Side-chain changes in a minibinder against a transporter

The target is a transporter protein, or possibly one domain of it.

Target sequence: MTDQPAAPAPQPPAQPRNPLHGITLEAMVVALQQYFGWEGLASRIPVRCFQSDPSVVSSLKFLRKTPWAREKVEGLYLFMLREQRRNASR

Its binding site spans helices and loops, and mixes nonpolar side chains with charged ones, mostly positive. The binder has 73 residues and meets this site with two helices.

Starting binder: QSKKKRLKRLRRRRFYRDFRRDFREFMRRARRFFRNGGAGDPKKTRELMEEFMDLMSYYFSEAARLAAEDADD

This is the structural model for those sequences.
Amino acid sequence: MTDQPAAPAPQPPAQPRNPLHGITLEAMVVALQQYFGWEGLASRIPVRCFQSDPSVVSSLKFLRKTPWAREKVEGLYLFMLREQRRNASR
Amino acid sequence: QSKKKRLKRLRRRRFYRDFRRDFREFMRRARRFFRNGGAGDPKKTRELMEEFMDLMSYYFSEAARLAAEDADD
Repeated sequence: MTDQPAAPAPQPPAQPRNPLHGITLEAMVVALQQYFGWEGLASRIPVRCFQSDPSVVSSLKFLRKTPWAREKVEGLYLFMLREQRRNASR
Repeated sequence: QSKKKRLKRLRRRRFYRDFRRDFREFMRRARRFFRNGGAGDPKKTRELMEEFMDLMSYYFSEAARLAAEDADD
């Protein structure tokens, strides 16, 4: 049994302050792929575009038309940033 | 001990809230798609069905993880 945290819940979209302001969906996918790897990303968000022949291009095609999946990616990206910030401030 | 149980309850609450919201939003989009004549487009119909399978796969995976935590306790 692992103590790995589950994917974090996404932030509500109705907030006036968007913590993802200025960050493209492509940048989020690239950063997540570099941080978790495609396998780690697929483990946390088990959708076909991360499981089967994953690429940034194919992932963007799916995410741009799939709002719920975009929110999971955005939430995981925010989780990654918090984790990186904690590790940096040791 | 109590912090671990509290985190489990929070994760379950978030699971139900998120699933209900995401499922409702998907069904709204699917209903709009078919109302606008989407059934006449087999490629887009297939893509919508594949999106539904991805949505259910994500939440099934989350539900299985939560159920495994219950079995361990």

On the target, Ile45, Pro46, Val47, Phe62 and Trp68 supply nonpolar surface, while Arg48, Lys65, Glu71 and Lys72 supply charge. Every structure here is computed, and every binding outcome is inferred from those structures rather than measured.

Each design is made from and compared with the template, meaning the best binder so far. Residues belong to the binder unless marked as the target's.

1. With leucine in place of Asp54, the design binds about as well as the template: true or false? Result: False; it is predicted to bind far worse and is dropped. Asp54, on helix 2, rests against target Val47, Arg48, Phe62 and Trp68, forming a salt bridge with that arginine and a hydrogen bond to its backbone. Leucine's side chain can make neither bond, which may be why no reliable bound structure emerges.

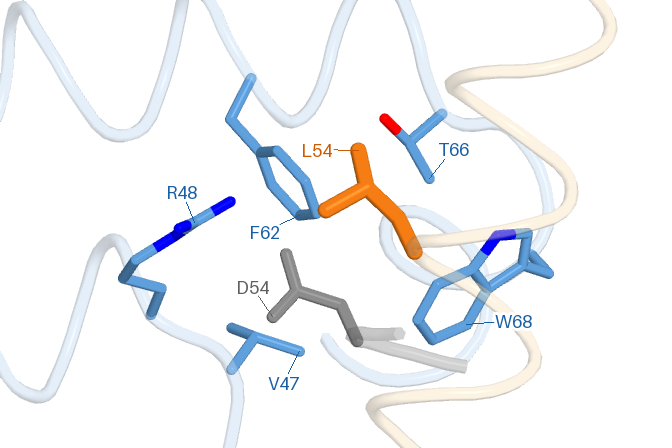
Leucine in place of Asp54 near target Val47, Arg48, Phe62 and Trp68, with the old side chain gray, the new one orange and target residues blue. Each close-up shows one of several predicted models, with close polar atoms joined by dashes; the text counts only contacts that most of the models share.

2. What happens to affinity with lysine in place of Glu51 and phenylalanine in place of Tyr58? Result: Predicted affinity falls sharply, so the template stays. On helix 2, Glu51 touches target Thr66 and hydrogen-bonds to target Trp68, while Tyr58 lies against target Ile45, Pro46, Trp68 and Lys72. The new design cannot be placed with confidence. Reversing a charge beside a positive site is a plausible cause, but losing the tyrosine hydroxyl could also matter.

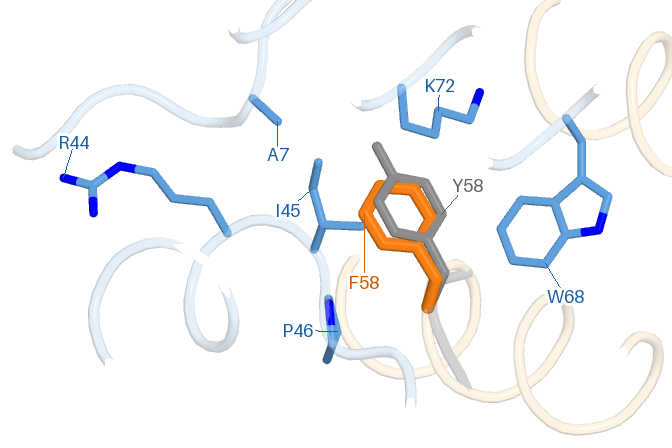
Phenylalanine in place of Tyr58, overlaid on the template's pose, with target Ile45, Pro46, Trp68 and Lys72.

3. How do glycine in place of Phe15 and alanine in place of Asp72 affect the bound state? Result: Its modelled stability is about the same, and neither change is kept. Neither position has a lasting contact with the target, before or after.

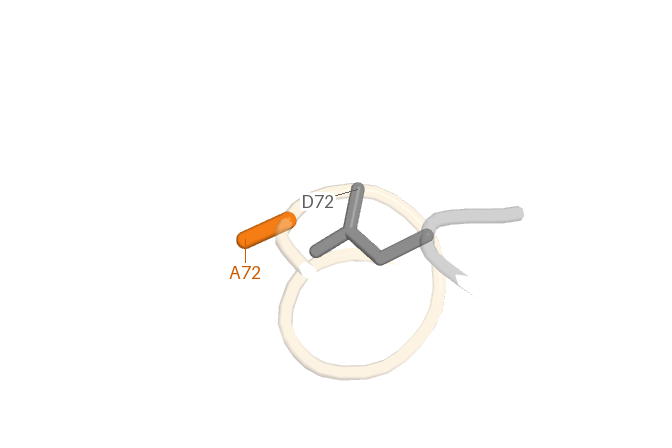
Alanine in place of Asp72, with the old binder overlaid on the new pose and no target residue close enough to draw.

4. True or false: arginine in place of Asn36, with asparagine in place of Ser57, strengthens binding? Result: False; predicted binding is essentially unchanged, and the template stands. Asparagine, also a neutral hydrogen-bond donor, preserves serine's bond from helix 2 to the backbone of target Pro46. Position 36 engages the target in neither form.

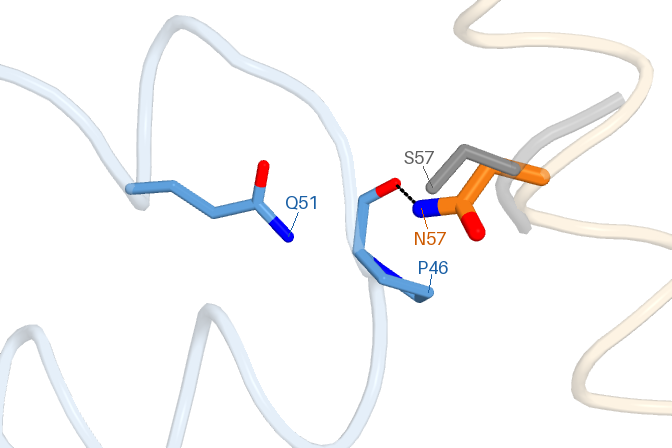
Asparagine in place of Ser57, with target Pro46 and Gln51.

5. Is there any binding benefit from tyrosine in place of Asp54? Result: None; it is a large predicted liability and is discarded. No dependable pose is found. Tyrosine lacks the charge that pairs Asp54 with target Arg48, and its ring may crowd target Phe62 and Trp68. As with leucine, the inference is that this spot favors a compact acid.

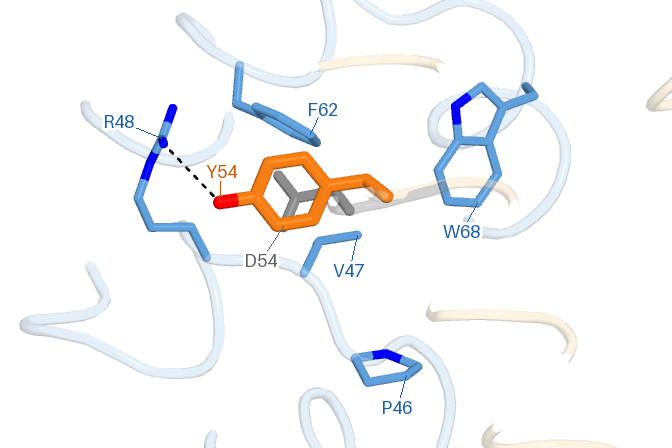
Tyrosine in place of Asp54, with target Pro46, Val47, Arg48, Phe62 and Trp68.

6. Proline in place of Arg65 leaves binding about equal to the template's: true or false? Result: False; computed binding is far worse, and arginine stays. Arg65 only grazes target Ser43, and proline holds no contact. So small a loss hardly explains the outcome. More likely, proline distorts helix 2 because it cannot donate a backbone hydrogen bond.

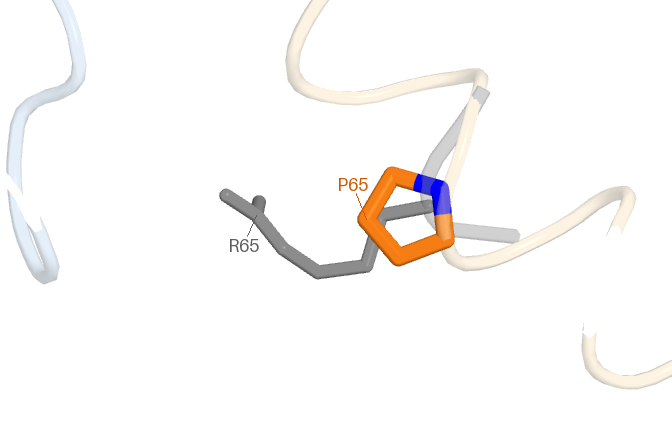
Proline in place of Arg65, with the old binder overlaid on the new pose and no target residue in range.

7. How does affinity respond to tyrosine in place of Arg14 and glutamate in place of Ser57? Result: Predicted affinity falls, and both are dropped. Glu57 still touches target Pro46 but loses the backbone hydrogen bond, plausibly because a carboxylate cannot donate one. Position 14 has no steady partner on the target either way, though its share in the loss cannot be excluded.

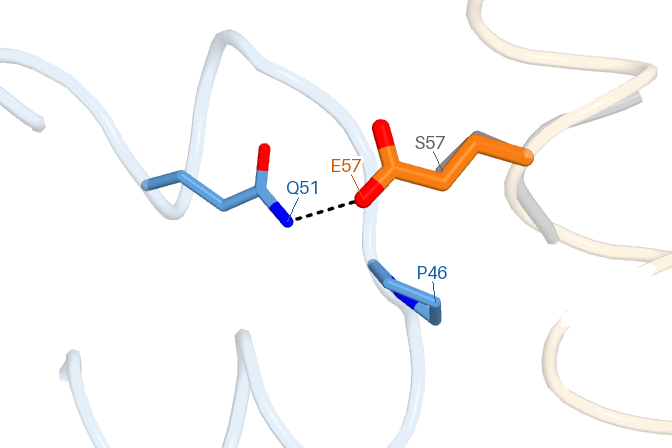
Glutamate in place of Ser57, with target Pro46 and Gln51.

8. What is the impact of tryptophan in place of Asp72 on the bound state? Result: Its predicted stability is essentially unaltered, so the template remains. Neither side chain settles against the target from this far end of helix 2.

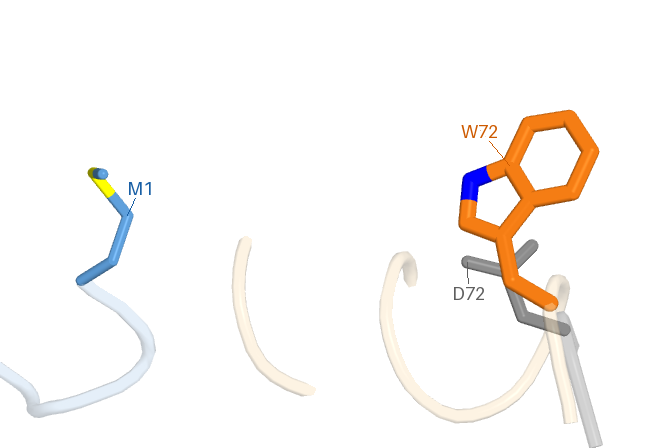
Tryptophan in place of Asp72, with target Met1.

9. True or false: tyrosine in place of Phe26, with glutamate in place of Met53, strengthens binding? Result: True; predicted binding improves, and this design becomes the template. Met53 has no regular target contact, whereas Glu53 reaches from helix 2 to form a salt bridge with target Arg48. Position 26, on helix 1, stays out of contact. The new charge pair is the likelier explanation, but neither change is tested alone.

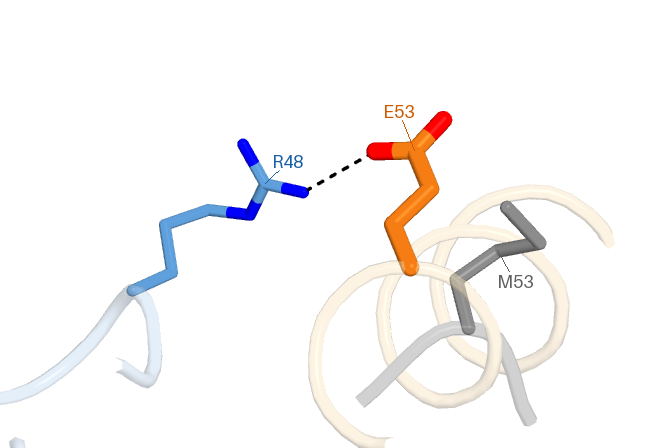
Glutamate in place of Met53, with target Arg48.

10. Does glycine in place of Glu25 bring any binding benefit? Result: Yes, a predicted benefit, and Gly25 joins Tyr26 and Glu53 in the template. Neither glutamate nor glycine at this helix 1 position touches the target consistently, so the contacts do not explain the gain.

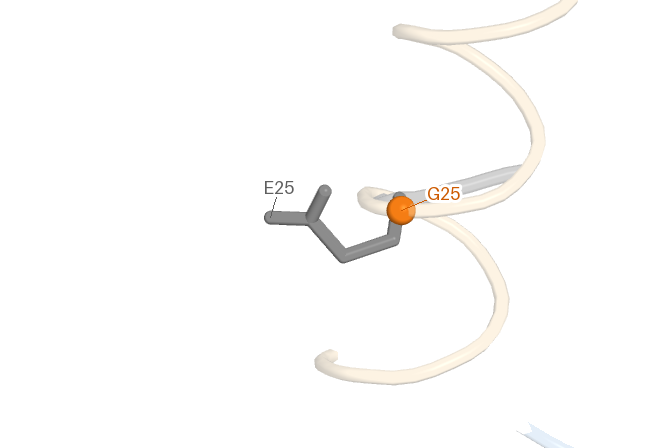
Glycine in place of Glu25, with no target residue near enough to show.

11. With serine in place of Arg21 and threonine in place of Asp22, binding roughly matches the template's: true or false? Result: False; it is predicted to be far worse, and the pair is rejected. Helix 1 loses the salt bridges from Arg21 to target Glu71 and from Asp22 to target Lys72. Thr22 still leans on target Trp68, Asp18 now pairs with target Lys72, and the old residues' close approaches to like charges vanish, but this apparently cannot compensate. The original bridges probably matter, although their separate contributions are unknown.

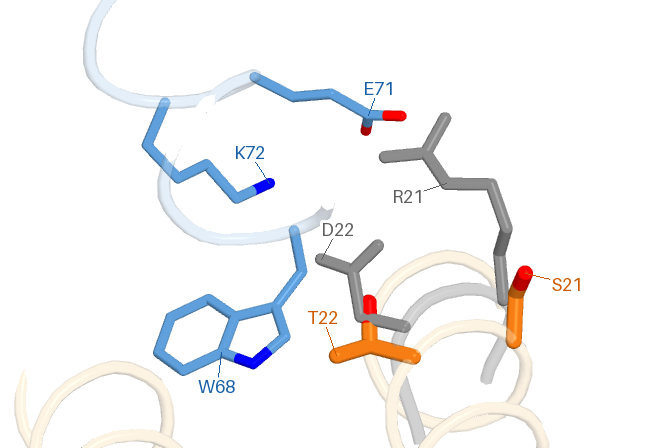
Serine in place of Arg21 and threonine in place of Asp22, with target Trp68, Glu71 and Lys72.

12. What happens to affinity with glutamine in place of Lys5? Result: Computed affinity holds steady, and lysine stays. The change removes a charge early in helix 1, where neither residue engages the target.

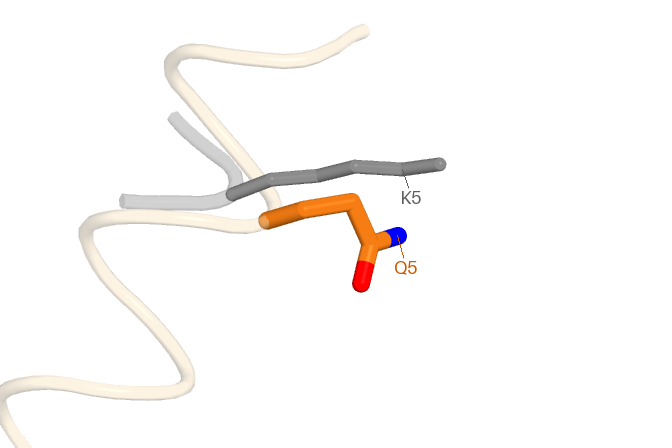
Glutamine in place of Lys5, with no target residue in range.

13. How does lysine in place of Arg65 affect the bound state? Result: It is predicted to be about as stable, so the template stands. Arginine brushes target Ser43, and lysine brushes target Ser43 and Arg44. Both are positive and suit a helix, which fits the idea that proline's cost here comes from the backbone.

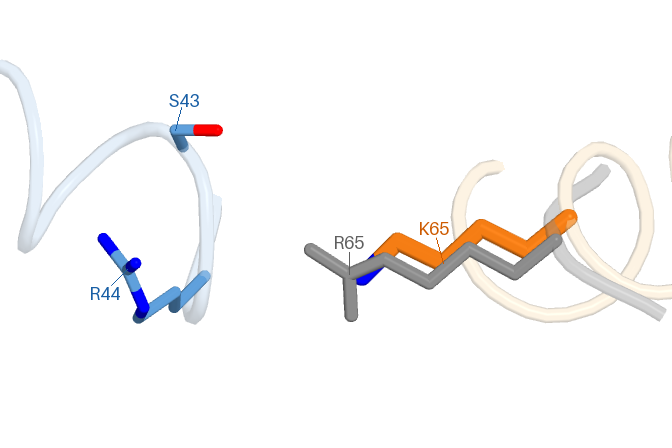
Lysine in place of Arg65, with target Ser43 and Arg44.

14. True or false: arginine in place of Leu7 strengthens binding? Result: False; modelled binding is much the same, and the change is not kept. Like leucine, arginine finds no lasting target partner from this part of helix 1.

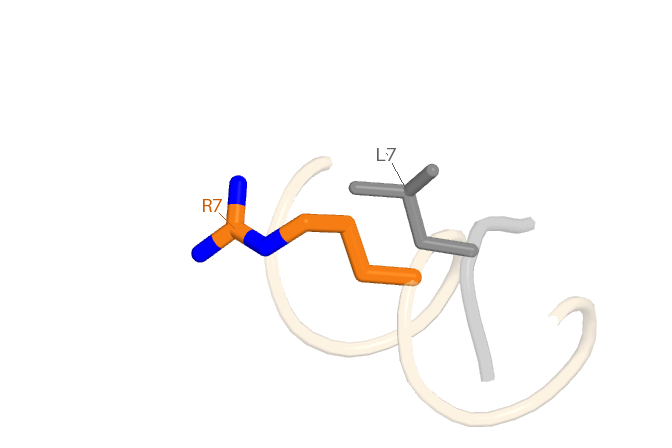
Arginine in place of Leu7, with no target residue close enough to draw.

15. Is there any binding benefit from methionine in place of Glu50 and lysine in place of Arg65? Result: Neither benefit nor harm is predicted, and the template remains. Met50 keeps glutamate's packing against target Arg48 but gives up the salt bridge, while the faint contact at position 65 shifts from target Ser43 to target Arg44. The bridge may be dispensable because Glu53 also pairs with target Arg48.

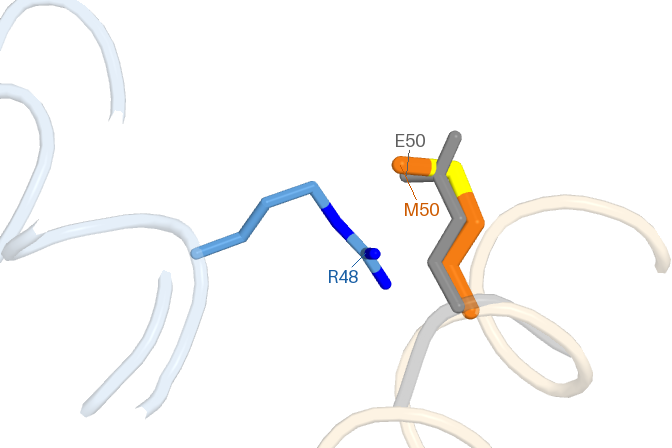
Methionine in place of Glu50, with target Arg48.

16. Leucine in place of Phe23, with methionine in place of Glu50, leaves binding about equal: true or false? Result: True; predicted binding is about equal, and neither is carried forward. Position 23 has no steady target contact before or after. Met50 again lies against target Arg48 without a salt bridge, suggesting that packing suffices here in this template.

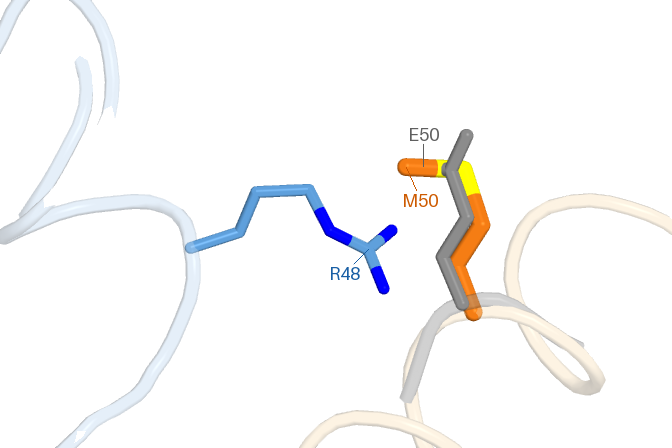
Methionine in place of Glu50, beside target Arg48.

17. What becomes of affinity with alanine in place of Arg11 and asparagine in place of Asp41? Result: It is expected to hold steady, and the template is unchanged. Position 11 in helix 1 and position 41 in the connecting loop each lose a charge, but neither holds onto the target in either design.

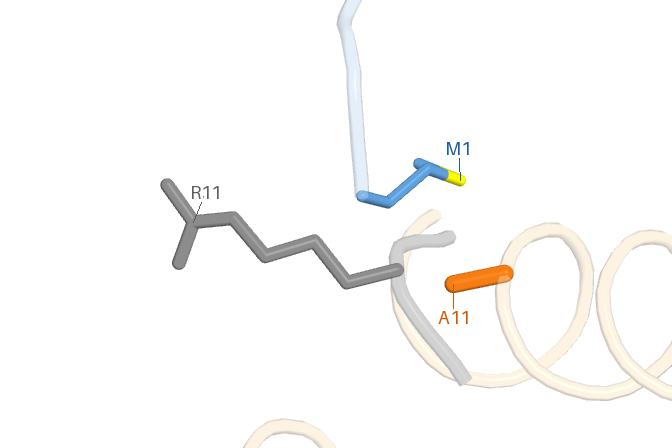
Alanine in place of Arg11, with target Met1.

The best overall is design 10, which carries Gly25, Tyr26 and Glu53. It is predicted to bind far better than the starting binder, and its interface is modelled with confidence.

Final binder: QSKKKRLKRLRRRRFYRDFRRDFRGYMRRARRFFRNGGAGDPKKTRELMEEFEDLMSYYFSEAARLAAEDADD

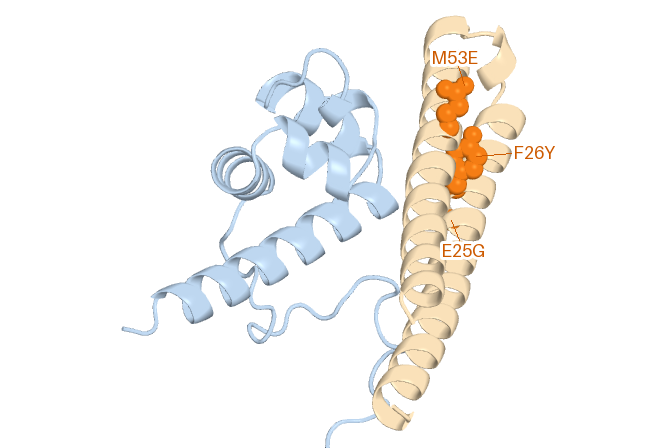
The whole final complex, with the target pale blue, the binder pale orange and side chains that differ from the start as orange spheres.

What does this target want from a binder? The predictions favor an acidic face on helix 2. Glu47 pairs with target Lys65, Glu50 and Glu53 pair with target Arg48, and Glu51 hydrogen-bonds to target Trp68. With Glu53 present, position 50 also accepts methionine. Position 54 favors aspartate, which in the final model nestles against target Val47, Phe62 and Trp68 and bonds to the backbone of target Arg48, though it no longer forms the salt bridge.

Nonpolar and aromatic side chains complete this face: Leu55 and Tyr58 cover target Trp68, and Tyr59 hydrogen-bonds to target Lys72. Position 57 appears to suit a neutral donor, serine or asparagine, for the backbone of target Pro46, a residue that Ser61 also touches. On helix 1, the models favor positive Arg21 and negative Asp22 opposite target Glu71 and Lys72, with Arg29 resting on target Pro67.

The predictions argue against leucine or tyrosine at 54, proline at 65, and removing the charges at 21 and 22 together. Lys51 with Phe58, and Tyr14 with Glu57, are disfavored as pairs. Most changes away from the interface make little predicted difference, although Gly25 shows that a residue without a steady contact can still matter.